# Designing an antibody Fv against a DapH/DapD/GlmU-related protein

Target, a DapH/DapD/GlmU-related protein from Bacteroidaceae (residues written without a chain label): MDRRDCKKADRQHRNSAPVMIGDDCFIGAGTIILKGVTIGCRTIVGTDSVITKSLPADCIAGGNPCKVIKIRRPLNGC

Starting Fv, with heavy (HC) and light (LC) chains each numbered sequentially: VH: EVQLVESGGGLVQPGGSLRLSCAASGFTISNYGMHWVRQAPGKGLEWVAYINLDVNLTSYADSVKGRFTISADTSKNTAYLQMNSLRAEDTAVYYCARVPSEYSIDMAYWGQGTLVTVSS VL: DIQMTQSPSSLSASVGDRVTITCRASQSIAIEVAWYQQKPGKAPKLLIYSDDILASGVPSRFSGSRSGTDFTLTISSLQPEDFATYYCQQTDILLLRFTFGQGTKVEIK

All structures and binding effects here are model predictions, and experiments might show otherwise.

## 1. HC S104→L, HC D106→N, LC L95→V

Problem: How does the starting design respond to HC S104→L, HC D106→N and LC L95→V?

Solution: The mutant is predicted to bind far worse. Originally, HC S104 forms a backbone hydrogen bond with I69, HC D106 grazes K70, and LC L95 grazes T47. The mutant has no reliable pose, so the cause stays unclear.

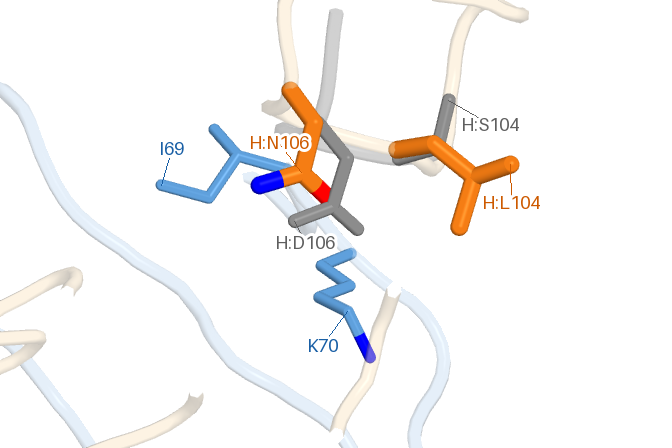
HC S104→L and HC D106→N beside I69 and K70, with old side chains gray, new ones orange and target residues blue. Each close-up shows one of several predicted models, with close polar atoms joined by dashes; the text follows the consensus of the predictions, so the two can differ.

## 2. HC V55→T, HC Y103→E, HC I105→T

Problem: What follows from the polar swaps HC V55→T, HC Y103→E and HC I105→T?

Solution: Predicted affinity is lower. In the current lead, HC V55 rests against K67 and I69, HC Y103 against V68, K70 and I71, and HC I105 against K70. Losing nonpolar surface may hurt, but the new pose is too uncertain to tell.

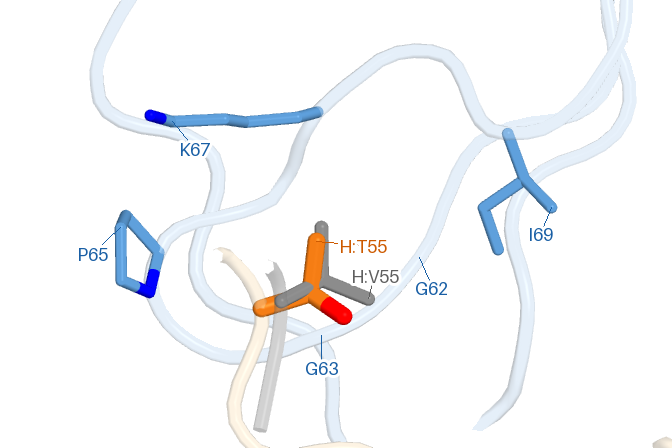
HC V55→T with G62, G63, P65, K67 and I69.

## 3. HC I105→T

Problem: What does HC I105→T do alone?

Solution: It ranks lower. Isoleucine lies against K70, whereas the smaller, polar threonine only brushes I69 and K70, suggesting that this spot favors nonpolar packing. HC V55 and HC N56 also lose their hydrogen bonds to the N64 backbone.

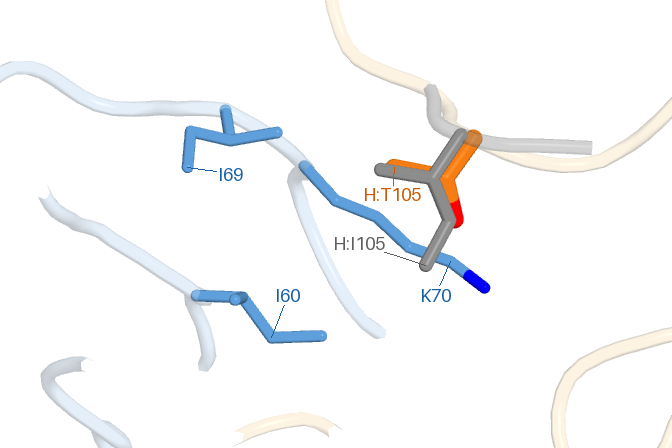
HC I105→T with I60, I69 and K70.

## 4. LC E32→R, LC D52→S

Problem: What happens with LC E32→R and LC D52→S?

Solution: Predicted affinity falls sharply. LC E32 had salt bridges to K70 and R72, and LC D52 had one to R73. No dependable pose emerges, but removing two acids and adding a positive charge probably clashes with this basic patch.

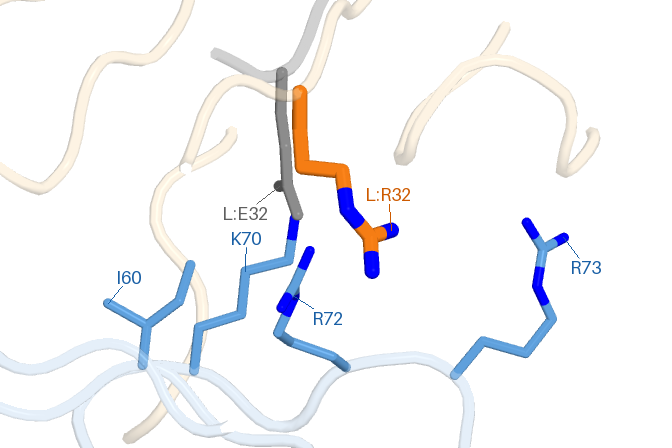
LC E32→R, overlaid on the earlier pose, with I60, K70, R72 and R73.

## 5. HC D54→R

Problem: How does reversing a CDR-H2 charge with HC D54→R play out?

Solution: The mutant is predicted to bind better and becomes the current lead. Aspartate formed a salt bridge with K67. Arginine instead bonds to K67 through its own backbone and donates a hydrogen bond to the V68 backbone, while HC L57 gains contact with I69. These gains apparently outweigh losing the salt bridge and the bonds to N64.

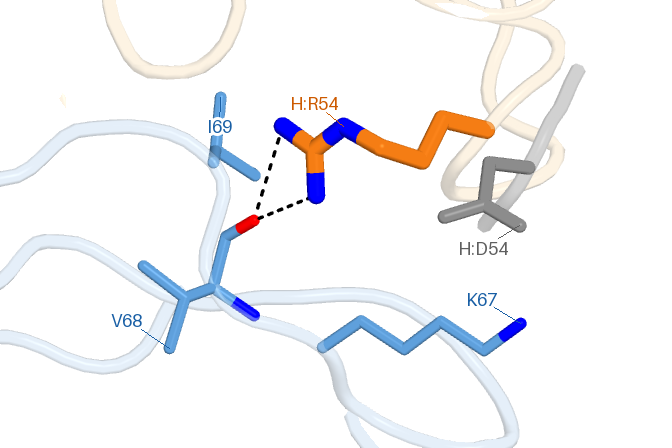
HC D54→R with K67, V68 and I69.

## 6. LC I53→L, LC I93→A, LC L96→Y

Problem: What comes of combining LC I53→L, LC I93→A and LC L96→Y?

Solution: Predicted affinity is higher, and all three swaps are carried forward. LC L53 still meets R73, and LC A93 still meets I44 and I60. Where leucine only skimmed I69, LC Y96 sits against G46, G62 and I69 and hydrogen-bonds to S49 and the backbones of G46 and T47. Glycines leave room for a ring, making tyrosine a plausible contributor, though its effect is not isolated.

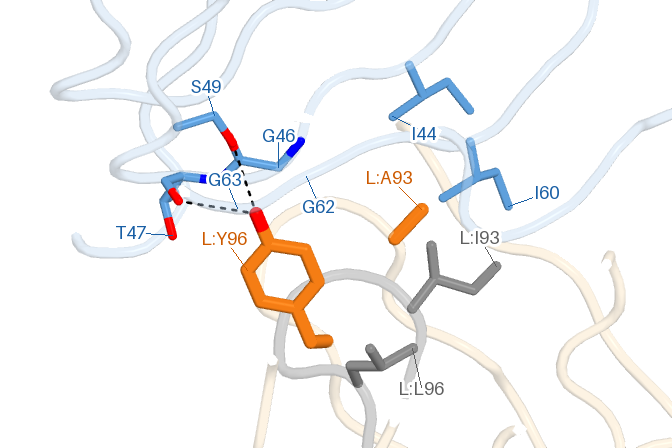
LC L96→Y and LC I93→A with I44, G46, T47, S49, I60, G62 and G63.

## 7. LC A30→R, LC Y96→G

Problem: How do LC A30→R and LC Y96→G affect the current lead?

Solution: The mutant ranks far lower. LC A30 touched I44, while arginine finds a salt bridge with D58 but approaches the like-charged R42 and R72. LC G96 keeps none of tyrosine's contacts, the pose moves, and HC S104 loses its bond to I69. Both repulsion and the missing ring could contribute.

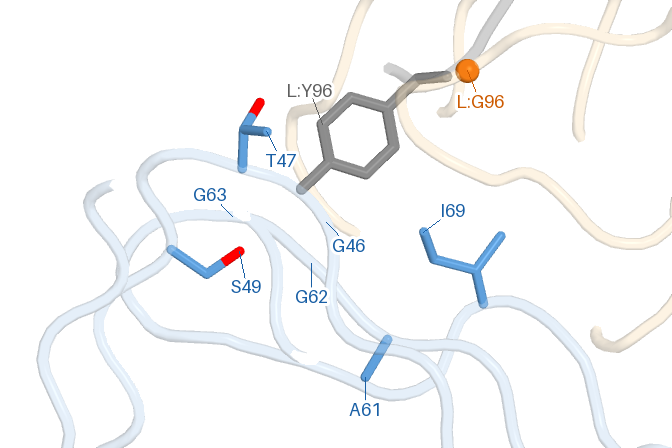
LC Y96→G with G46, T47, S49, A61, G62, G63 and I69.

## 8. LC E32→Y, LC L53→Y

Problem: What is the effect of two tyrosines, LC E32→Y and LC L53→Y?

Solution: The pair is predicted to bind much worse. LC Y32 contacts I44, I60 and R72 and hydrogen-bonds to R72, but the salt bridges to K70 and R72 are gone. LC Y53 leans on R73 as leucine did. The lost charge pairing is the likelier cause, although the swaps are not separated.

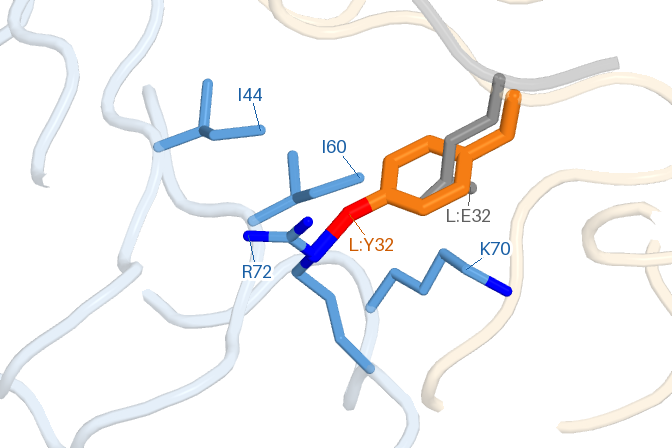
LC E32→Y with I44, I60, K70 and R72.

## 9. LC I29→V

Problem: Does trimming a CDR-L1 side chain with LC I29→V matter?

Solution: Predicted affinity is about the same, and the current lead stays. Valine keeps the contact with F26 and drops a backbone hydrogen bond to R4, apparently at little cost.

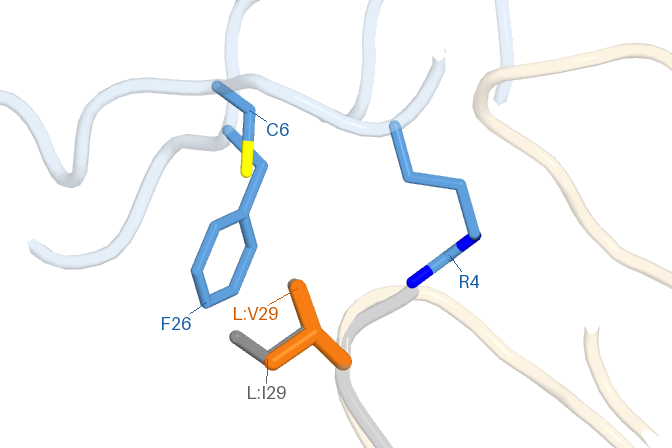
LC I29→V with R4, C6 and F26.

## 10. LC I29→Y

Problem: What about enlarging that side chain with LC I29→Y?

Solution: It ranks level with the current lead and is not kept. Tyrosine also meets F26, while the bonds from LC Q27, LC I29 and LC D92 to R4 disappear. The position seems tolerant of size, and R4 seems to add little.

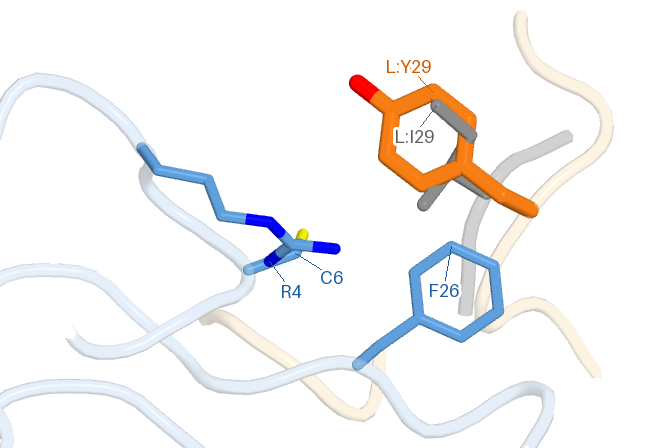
LC I29→Y with R4, C6 and F26.

## 11. HC Y103→K, HC D106→E, LC S50→A

Problem: Where do HC Y103→K, HC D106→E and LC S50→A leave the design?

Solution: Predicted affinity hardly changes, so none is adopted. HC K103 retains tyrosine's contacts with V68 and I71, including the backbone bond to I71. The longer HC E106 forms a salt bridge with K70, while LC A50 gives up serine's hydrogen bond to it. Gain and loss may cancel.

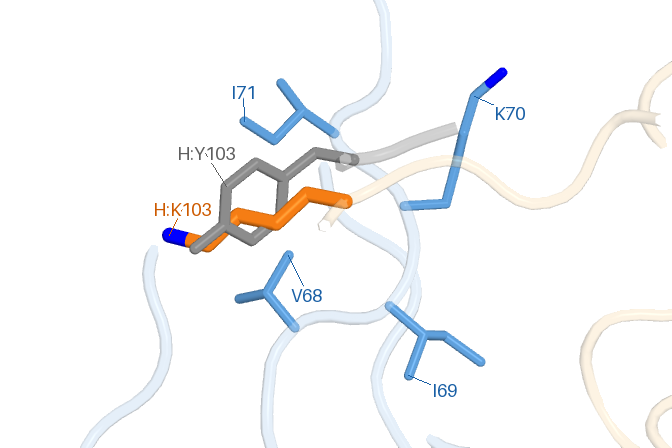
HC Y103→K with V68, I69, K70 and I71.

## 12. HC R54→Y, LC Y96→T

Problem: How does a mutant with HC R54→Y and LC Y96→T fare?

Solution: It is predicted to bind far worse. HC Y54 lies against K67 without arginine's bond to V68, and LC T96 makes no lasting target contact. The pose moves, as in mutant 7, which fits an anchoring role for LC Y96, though both mutants carry a second swap.

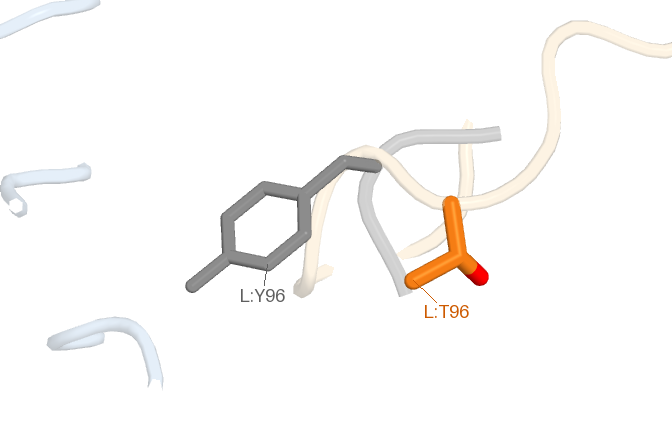
LC Y96→T, with the old binder overlaid on the new pose and no target residue near enough to draw.

## 13. HC R54→W, LC A30→M, LC L53→H

Problem: What results from HC R54→W, LC A30→M and LC L53→H?

Solution: The mutant ranks much lower. HC W54 contacts K67 but lacks the bond to V68. LC M30 reaches beyond I44 to C6 and F26, and LC H53 adds a hydrogen bond to R73. Losing arginine may matter, but these contacts do not explain so large a drop.

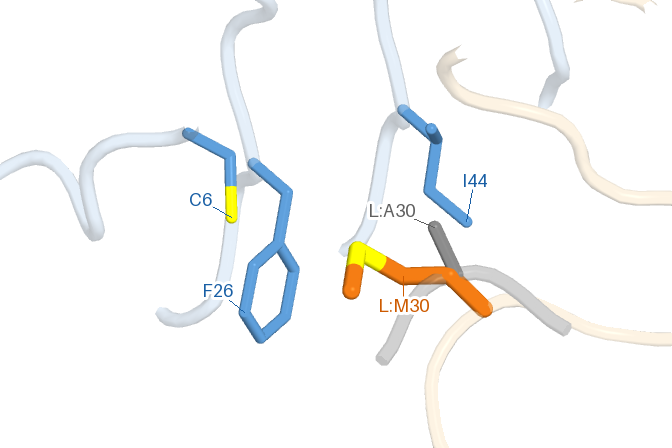
LC A30→M with C6, F26 and I44.

## 14. HC E102→M

Problem: What does removing a CDR-H3 charge with HC E102→M do?

Solution: Predicted affinity is essentially unchanged, and the current lead stands. Both side chains only graze I69, so this position probably contributes little.

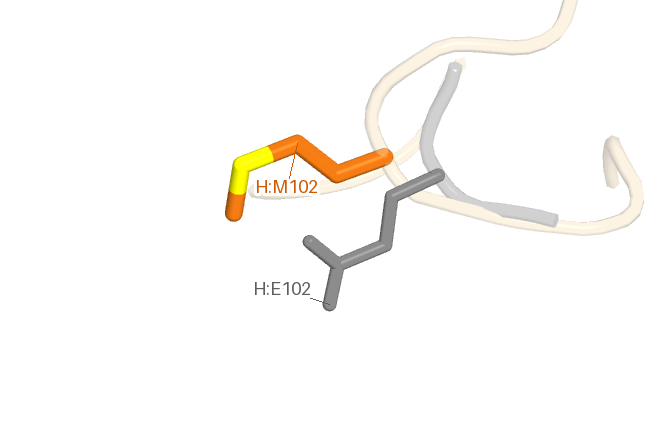
HC E102→M, with no target residue near enough to draw.

## 15. HC D106→E, LC L94→V

Problem: How do the conservative swaps HC D106→E and LC L94→V compare with the current lead?

Solution: They rank about equal with it and are set aside. HC E106 again bridges to K70. LC V94 trades leucine's contacts with C6 and I44 for F26, but keeps its backbone bonds to T47, which may matter more than side-chain length.

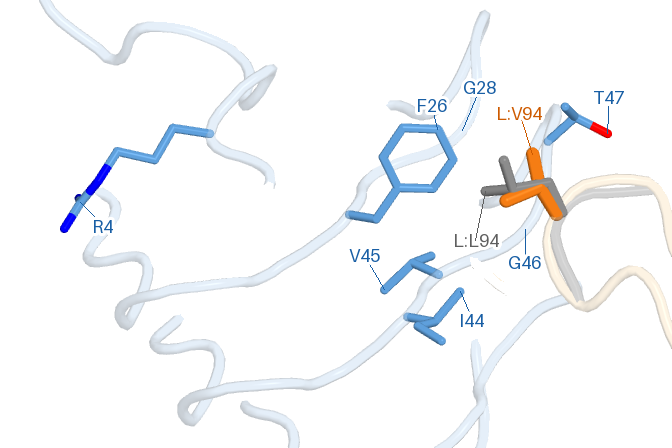
LC L94→V with R4, F26, G28, I44, V45, G46 and T47.

## 16. LC Q27→E, LC A93→M, LC L94→V

Problem: What if LC L94→V comes with LC Q27→E and LC A93→M?

Solution: Predicted affinity is lower. LC E27 loses glutamine's hydrogen bond to R4, LC M93 contacts I60 and I69 instead of I44 and I60, and LC V94 behaves as before. Mutant 15 tolerates both valine and the loss of that R4 bond, so methionine is a reasonable, unproven suspect.

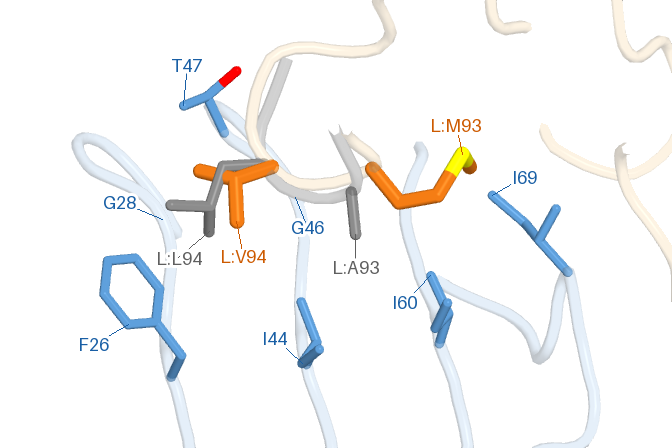
LC L94→V and LC A93→M with F26, G28, I44, G46, T47, I60 and I69.

## 17. HC R54→Q, HC Y103→L, HC I105→Y

Problem: What do HC R54→Q, HC Y103→L and HC I105→Y do together?

Solution: The mutant is predicted to bind worse. HC Q54 loses the V68 bond and only brushes K67. HC L103 still touches V68 and I71 but lacks the backbone bond to I71. HC Y105 extends to I60, while LC E32 loses its R72 salt bridge and LC Y96 its I69 contact, perhaps through crowding.

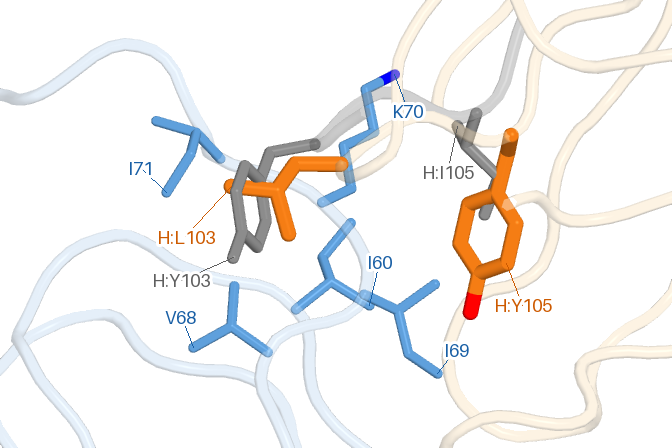
HC Y103→L and HC I105→Y with I60, V68, I69, K70 and I71.

## 18. HC Y103→E, HC S104→A

Problem: What is the outcome of HC Y103→E with HC S104→A?

Solution: The mutant ranks higher and becomes the current lead. HC E103 keeps the contacts with V68 and I71, and both positions keep their backbone bonds, to I71 and I69 respectively. HC V55 and HC N56 regain their bonds to N64. Glutamate may suit the basic surroundings, but neither swap is isolated, and it also appears in the lower-ranking mutant 2.

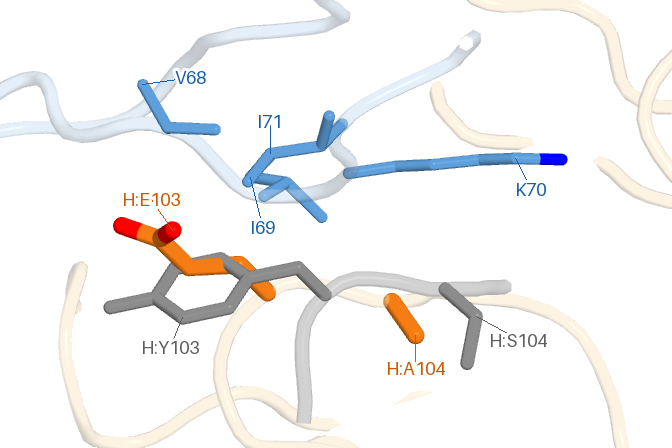
HC Y103→E and HC S104→A with V68, I69, K70 and I71.

## The final design

Mutant 18 is the best overall and is predicted to bind far better than the start, with a confidently modelled interface. It carries HC D54→R, HC Y103→E, HC S104→A, LC I53→L, LC I93→A and LC L96→Y.

Final sequence: VH: EVQLVESGGGLVQPGGSLRLSCAASGFTISNYGMHWVRQAPGKGLEWVAYINLRVNLTSYADSVKGRFTISADTSKNTAYLQMNSLRAEDTAVYYCARVPSEEAIDMAYWGQGTLVTVSS VL: DIQMTQSPSSLSASVGDRVTITCRASQSIAIEVAWYQQKPGKAPKLLIYSDDLLASGVPSRFSGSRSGTDFTLTISSLQPEDFATYYCQQTDALLYRFTFGQGTKVEIK

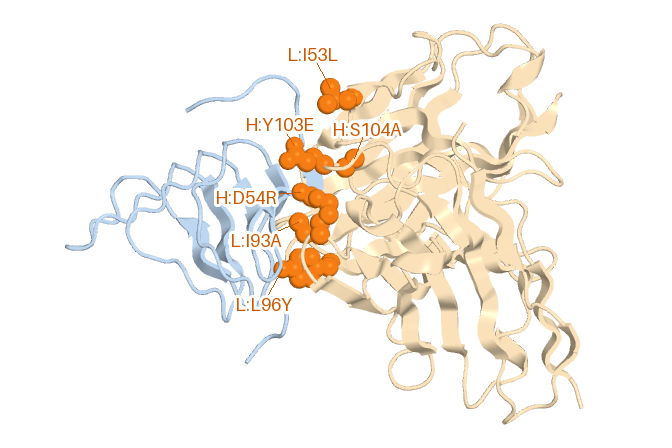
The final complex, with the target pale blue, the binder pale orange and side chains that differ from the start as orange spheres.

## What this target wants

The predictions favor acids facing the basic K70, R72 and R73, supplied by LC E32, LC D52 and HC D106. Along V68 to I71, they favor backbone pairing from HC 103 and HC 104, nonpolar isoleucine at HC 105, and arginine at HC 54 to reach the V68 backbone. Tyrosine at LC 96 suits the surface around G46, T47, S49 and G62, while LC A30, LC A93 and LC L94 cover the hydrophobic patch of F26, I44 and I60. LC 29 and HC 102 tolerate the swaps tried.

Avoid threonine at HC 105. On the weaker evidence of combined swaps, the predictions also disfavor removing the light-chain acids, shrinking LC Y96, replacing HC R54, and placing larger side chains at LC 30 or HC 104.